# Minibinder design against a bacterial DUF4287 domain-containing protein

Target sequence: MSFQAYLDNVETKTGQSAEQLKAAAIDKGLADGSGLAPGVKATAIVDWLKRDFDLGHGHAMSIVAYIKGKRS

Starting binder, 80 residues: SNLGSVSEEELEEAFDRLDPGNEEVREILEDSVEAKEAFGPDVLRFLSEDFVDLLRSKVPEAAEEAFEEVKEAIKRFFAN

The site on the DUF4287 protein was mostly helical. The binder's helix 2 and the following loop ran past the target's K50 and H57 to its aromatic pair, F3 and Y6. Binder helix 3 crossed the target's hydrophobic M61, V64 and A65, between polar edges at K41/T43 and K68/K70.

All structures and outcomes here were computed, and none was measured in a lab. Each step made one or more swaps in the parent, the best design up to that point.

## Helix 3 and the polar edges

Step 1 was S57->D, at a helix 3 serine that rested against target T43. The variant was a better predicted binder and became the parent. The aspartate hydrogen-bonded to T43 and formed a salt bridge with target K41, which binder D53 gave up. A carboxylate able to engage both lysine and threonine probably suited this edge.

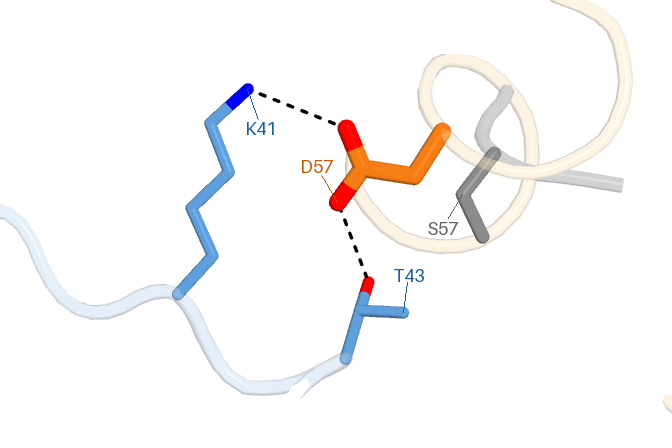
S57->D beside target K41 and T43, with the old side chain gray, the new one orange and target residues blue. These views use one predicted model apiece and draw its polar contacts as dashes; some don't hold up in repeat predictions, and the text doesn't count them.

In step 2, F46->S replaced a helix 3 ring lying against target A65, K68 and K70. The swap was predicted to be strongly beneficial and was kept. Serine retained the K70 contact and made a backbone hydrogen bond to K68, while binder L47 reached target V64. Removing bulk may have let the helix settle more closely.

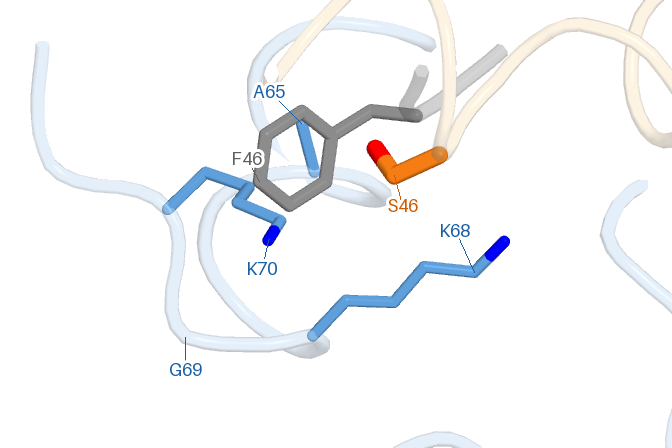
F46->S with target A65, K68, G69 and K70.

Step 3, N2->F/L54->E, changed a helix 1 asparagine with no lasting target contact and a helix 3 leucine touching target V46, H57 and M61. This gave a much poorer predicted binder, and the parent stayed. The variant could not be placed reliably on the target. Putting a charge in a partly hydrophobic spot might have been costly, but neither swap was tested alone.

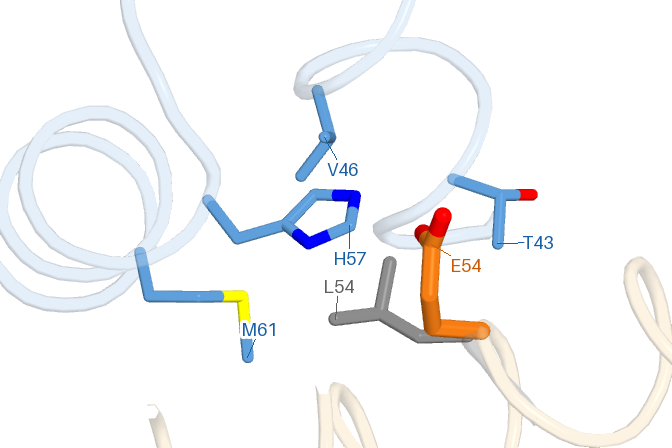
L54->E, overlaid on the parent's pose, with target T43, V46, H57 and M61.

## The rim and outlying positions

Step 4 combined E27->K/D42->G. Binder E27, in helix 2, had grazed target H57, and binder D42, in helix 3, had grazed target K70. The pair was predicted to be strongly deleterious and was dropped. The lysine still only brushed H57, the glycine had no steady partner, and binder V43 and L47 lost target F3 and V64, respectively. Both swaps removed acids facing a lysine-rich site, and glycine can weaken a helix, so either could have contributed.

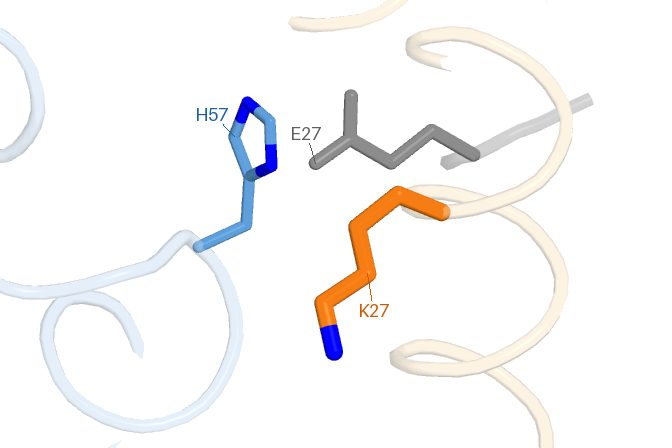
E27->K near target H57.

Neither residue changed in step 5, N2->S/E61->G, had been in regular contact with the target, one sitting in helix 1 and the other in a loop. The result was a poorer predicted binder and was set aside. The replacements made no stable contacts either, so the interface did not explain the outcome.

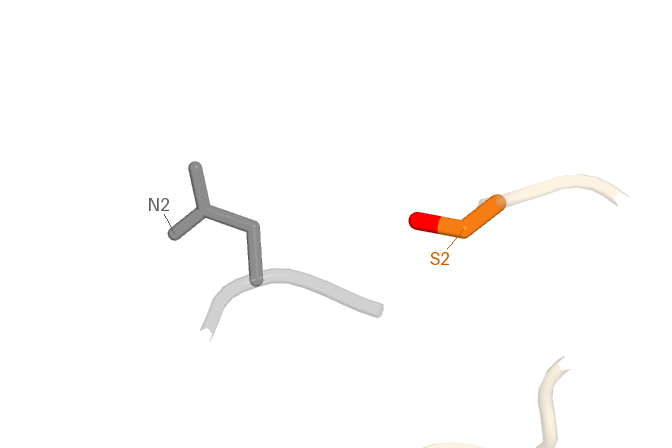
N2->S, with the old binder overlaid on the new pose and no target residue near enough to draw.

## The aromatic patch at target F3 and Y6

Step 6 was A38->L/F39->R. At the end of helix 2, binder A38 had touched target Y6, while the loop residue F39 had nestled against target F3, Y6 and S62. The swaps were predicted to be highly deleterious and were discarded. No dependable binding arrangement emerged. Crowding by leucine and the exchange of an aromatic ring for a charge were both plausible causes.

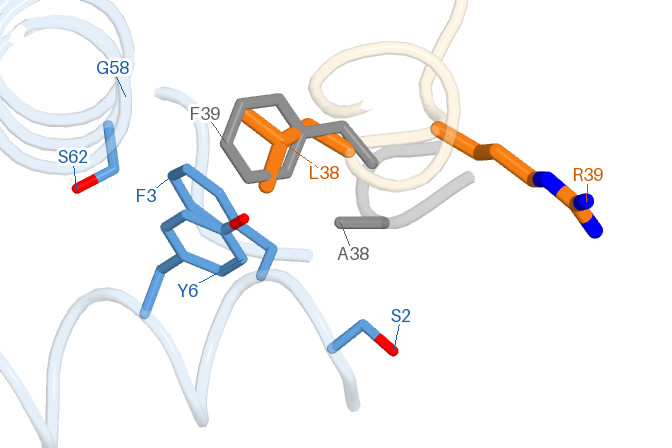
A38->L/F39->R, overlaid on the parent's pose, with target S2, F3, Y6, G58 and S62.

Step 7, G40->P, altered a loop glycine that had no persistent target partner. It yielded a poorer predicted binder and was not kept. Proline touched target F3, but binder E34 lost its hydrogen bond and packing with target Y6. A stiffer loop may have shifted the neighboring helix.

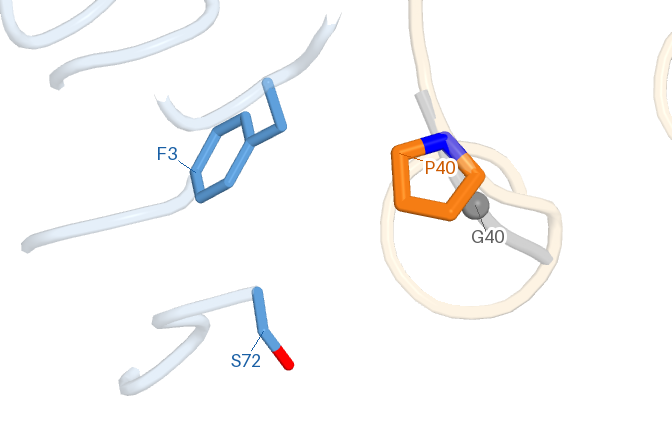
G40->P with target F3 and S72.

In step 8, E34->R replaced the helix 2 glutamate that hydrogen-bonded to target Y6 and lay against it. The predicted effect was strongly deleterious, leaving the parent in place. Arginine only skimmed Y6. Binder E24 gained a salt bridge with target K50, but binder V43 and L47 lost contact with target F3 and V64. Glutamate can accept a hydrogen bond from a tyrosine hydroxyl, a role arginine probably could not fill.

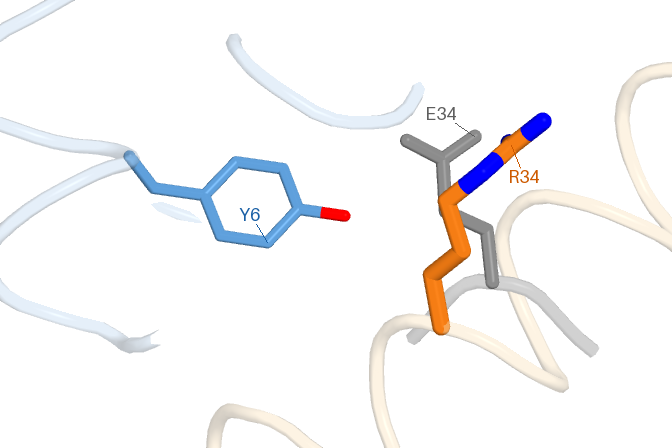
E34->R beside target Y6.

Step 9 made the swap A35->F at a helix 2 alanine without steady target contact. The variant was a far poorer predicted binder and was dropped. The ring reached target Y6, G58 and M61, yet binder V43, L47 and L54 parted from target F3, V64 and H57, respectively. It may have acted as a wedge, gaining its own contacts while displacing helix 3.

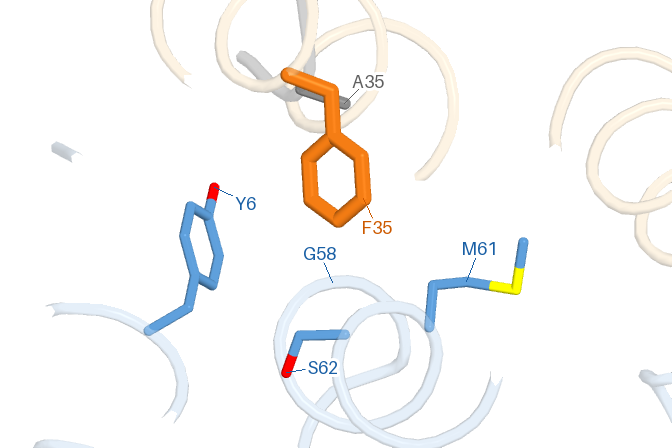
A35->F among target Y6, G58, M61 and S62.

Step 10, S1->G/F39->M, changed the binder's first residue, which had no regular partner, and the ring touching target F3, Y6 and S62. Together they were predicted to be strongly deleterious, and neither was retained. Methionine kept Y6 and S62 but missed F3. Binder V43 also lost F3, and binder E34 lost its hydrogen bond to Y6. A flexible chain was probably a weak substitute for the flat ring, although that swap was not isolated.

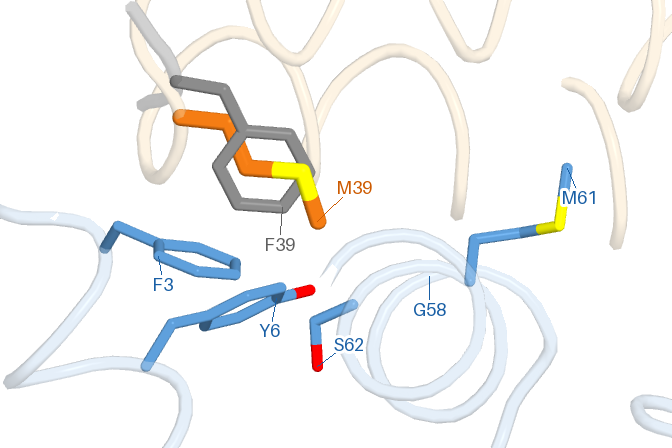
F39->M with target F3, Y6, G58, M61 and S62.

## Around target H57

Step 11 was D31->T/A79->S. Binder D31, in helix 2, had hydrogen-bonded to target H57, whereas A79, in helix 4, had no lasting target contact. This design was a better predicted binder, and both swaps were carried forward. Threonine lay against H57, binder E27 gained a hydrogen bond to that histidine, and binder L54 lost contact with it. A compact, neutral side chain may have fitted better here, though a contribution from A79->S could not be excluded.

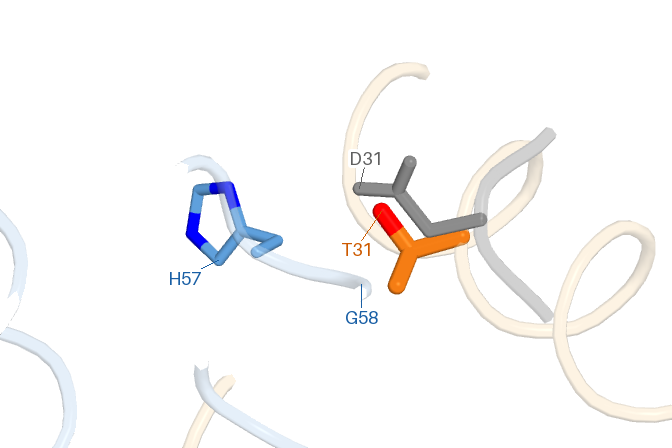
D31->T beside target H57 and G58.

Step 12, G4->I/L54->E, replaced a helix 1 glycine with no steady partner and the leucine then touching target T43, V46 and M61. The combination was predicted to be beneficial and became the parent. Binder I4 stayed out of the interface, while E54 hydrogen-bonded to target H57 and kept the M61 contact. Binder T31 also gained a hydrogen bond to H57, and binder E27 traded its own for a salt bridge with target K50. Binder S46 added a hydrogen bond to target K68.

The same L54->E swap had been part of a much poorer predicted binder in step 3. Perhaps removing binder D31 had since made room for another acid near the histidine, but the accompanying swaps also differed and could explain the reversal.

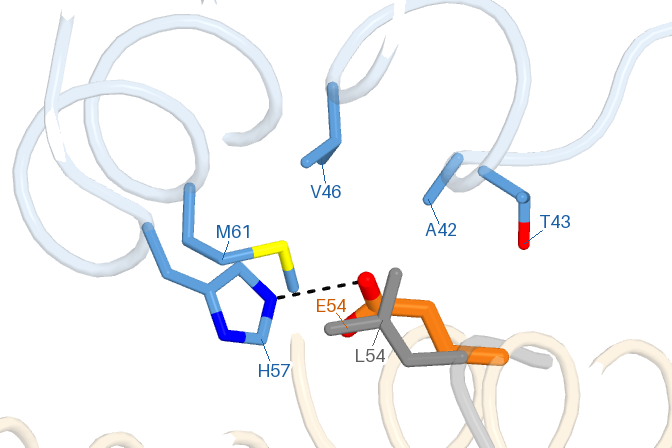
L54->E with target A42, T43, V46, H57 and M61.

## The hydrophobic surface and its flanks

Step 13 paired F39->Y/K58->E. The phenylalanine had sat against target F3, Y6 and S62, and the helix 3 lysine had lightly brushed target T43 and D47. A much poorer predicted binder resulted and was discarded. Its position on the target was too uncertain to assign contacts. The added hydroxyl may not have fitted, or the new glutamate may have been repelled by D47.

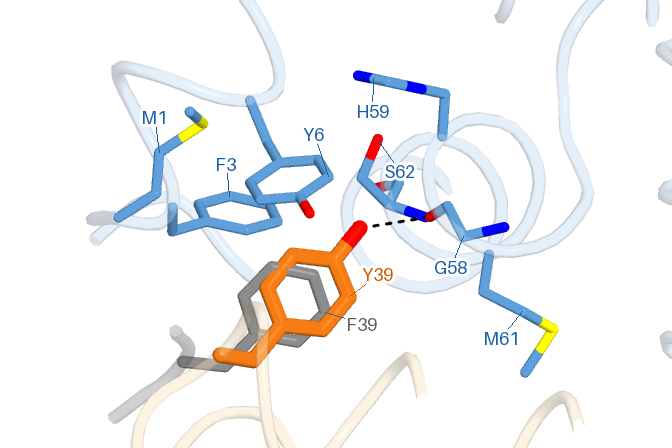
F39->Y, overlaid on the parent's pose, with target residues including F3, Y6, M61 and S62.

In step 14, S46->N changed the serine that hydrogen-bonded to target K68 through backbone and side chain and touched target K70. The swap was predicted to be highly deleterious, so serine stayed. Asparagine kept only the backbone bond, and binder E34, V43 and L47 lost packing against target Y6, F3 and V64. Since serine had also outdone phenylalanine, this position appeared to favor a small side chain.

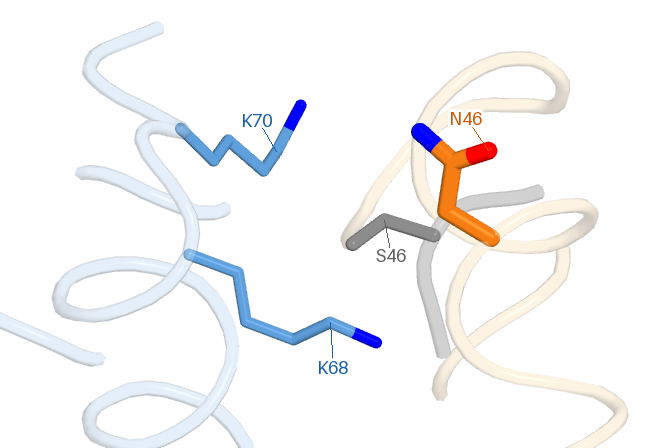
S46->N beside target K68 and K70.

Step 15, A38->Q, lengthened the helix 2 side chain resting on target Y6. It produced a far poorer predicted binder and was not adopted. Glutamine still touched Y6, but binder E34 lost its packing there, binder S46 lost its backbone bond to target K68, and binder L47 left target V64. As with leucine in step 6, the larger residue may have held the binder away.

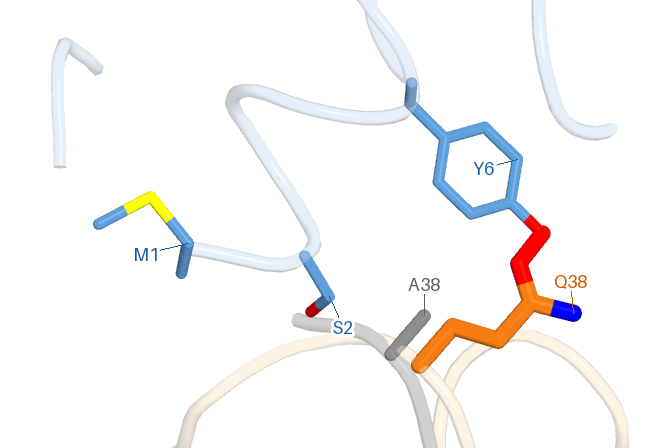
A38->Q with target M1, S2 and Y6.

Step 16 was E27->Q, at the glutamate that formed a salt bridge with target K50 and leaned on target H57. This swap was predicted to be strongly deleterious and was dropped. Glutamine hydrogen-bonded to K50 but left H57, and contacts with target Y6, V64 and K70 were lost elsewhere. Because the side chains are similar in size, the missing charge was the likely cause.

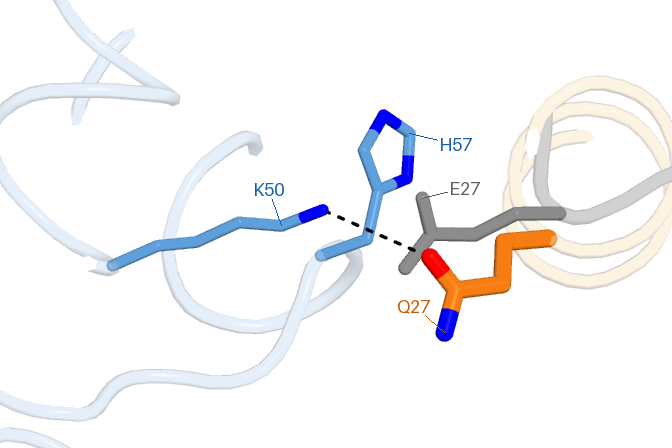
E27->Q with target K50 and H57.

Step 17, E27->L/L47->Y, replaced that same glutamate beside target K50 and H57, along with the helix 3 leucine covering target M61, V64 and A65. The variant was a much poorer predicted binder, and the parent stood. No reliable complex was obtained. Leucine could not form the salt bridge, and tyrosine may have been too large for the hydrophobic patch, but their effects could not be separated.

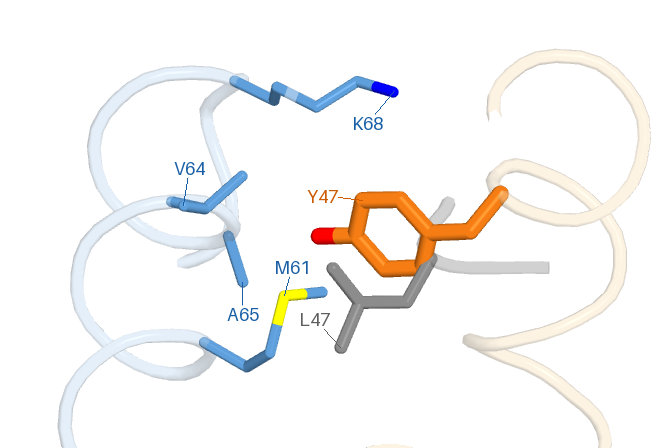
L47->Y, overlaid on the parent's pose, with target M61, V64, A65 and K68.

## The whole interface

The best design came from step 12 and carried G4->I/D31->T/F46->S/L54->E/S57->D/A79->S. It was a far better predicted binder than the start, with a confidently modelled interface.

Final sequence: SNLISVSEEELEEAFDRLDPGNEEVREILETSVEAKEAFGPDVLRSLSEDFVDELRDKVPEAAEEAFEEVKEAIKRFFSN

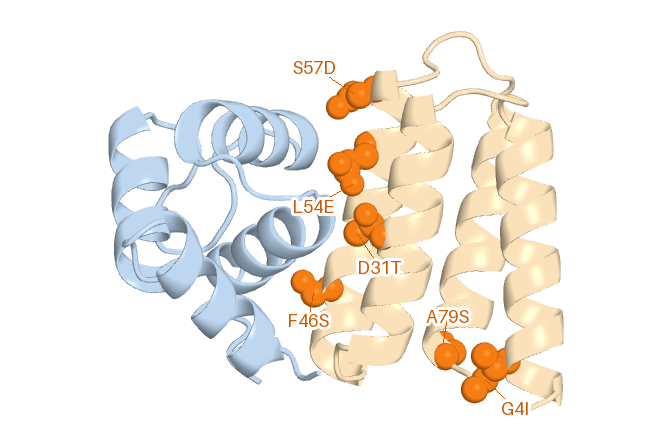
The final complex, with the target pale blue, the binder pale orange and side chains that differ from the start as orange spheres.

The predictions favored a closely fitted hydrophobic center, with binder F39 against target F3 and Y6, a small A38 beside it, binder V43 on target F3, and binder L47 over target M61, V64 and A65. Around it, single swaps supported acids at binder positions 27, 34 and 57, facing target K50, Y6 and K41/T43, respectively, and a small serine at binder 46 beside target K68. At target H57, the favored hydrogen-bonding partners were the binder's neutral T31 and acidic E54, although each arrived with another swap.

The predictions disfavored extra bulk at binder positions 35, 38 and 46, proline at 40, and loss of the acid at 27 or 34. Every variant replacing binder F39 or L47 was also a much poorer predicted binder, though each carried a second swap. New contacts did not ensure a better prediction, particularly when existing ones with target F3, Y6 or V64 were lost.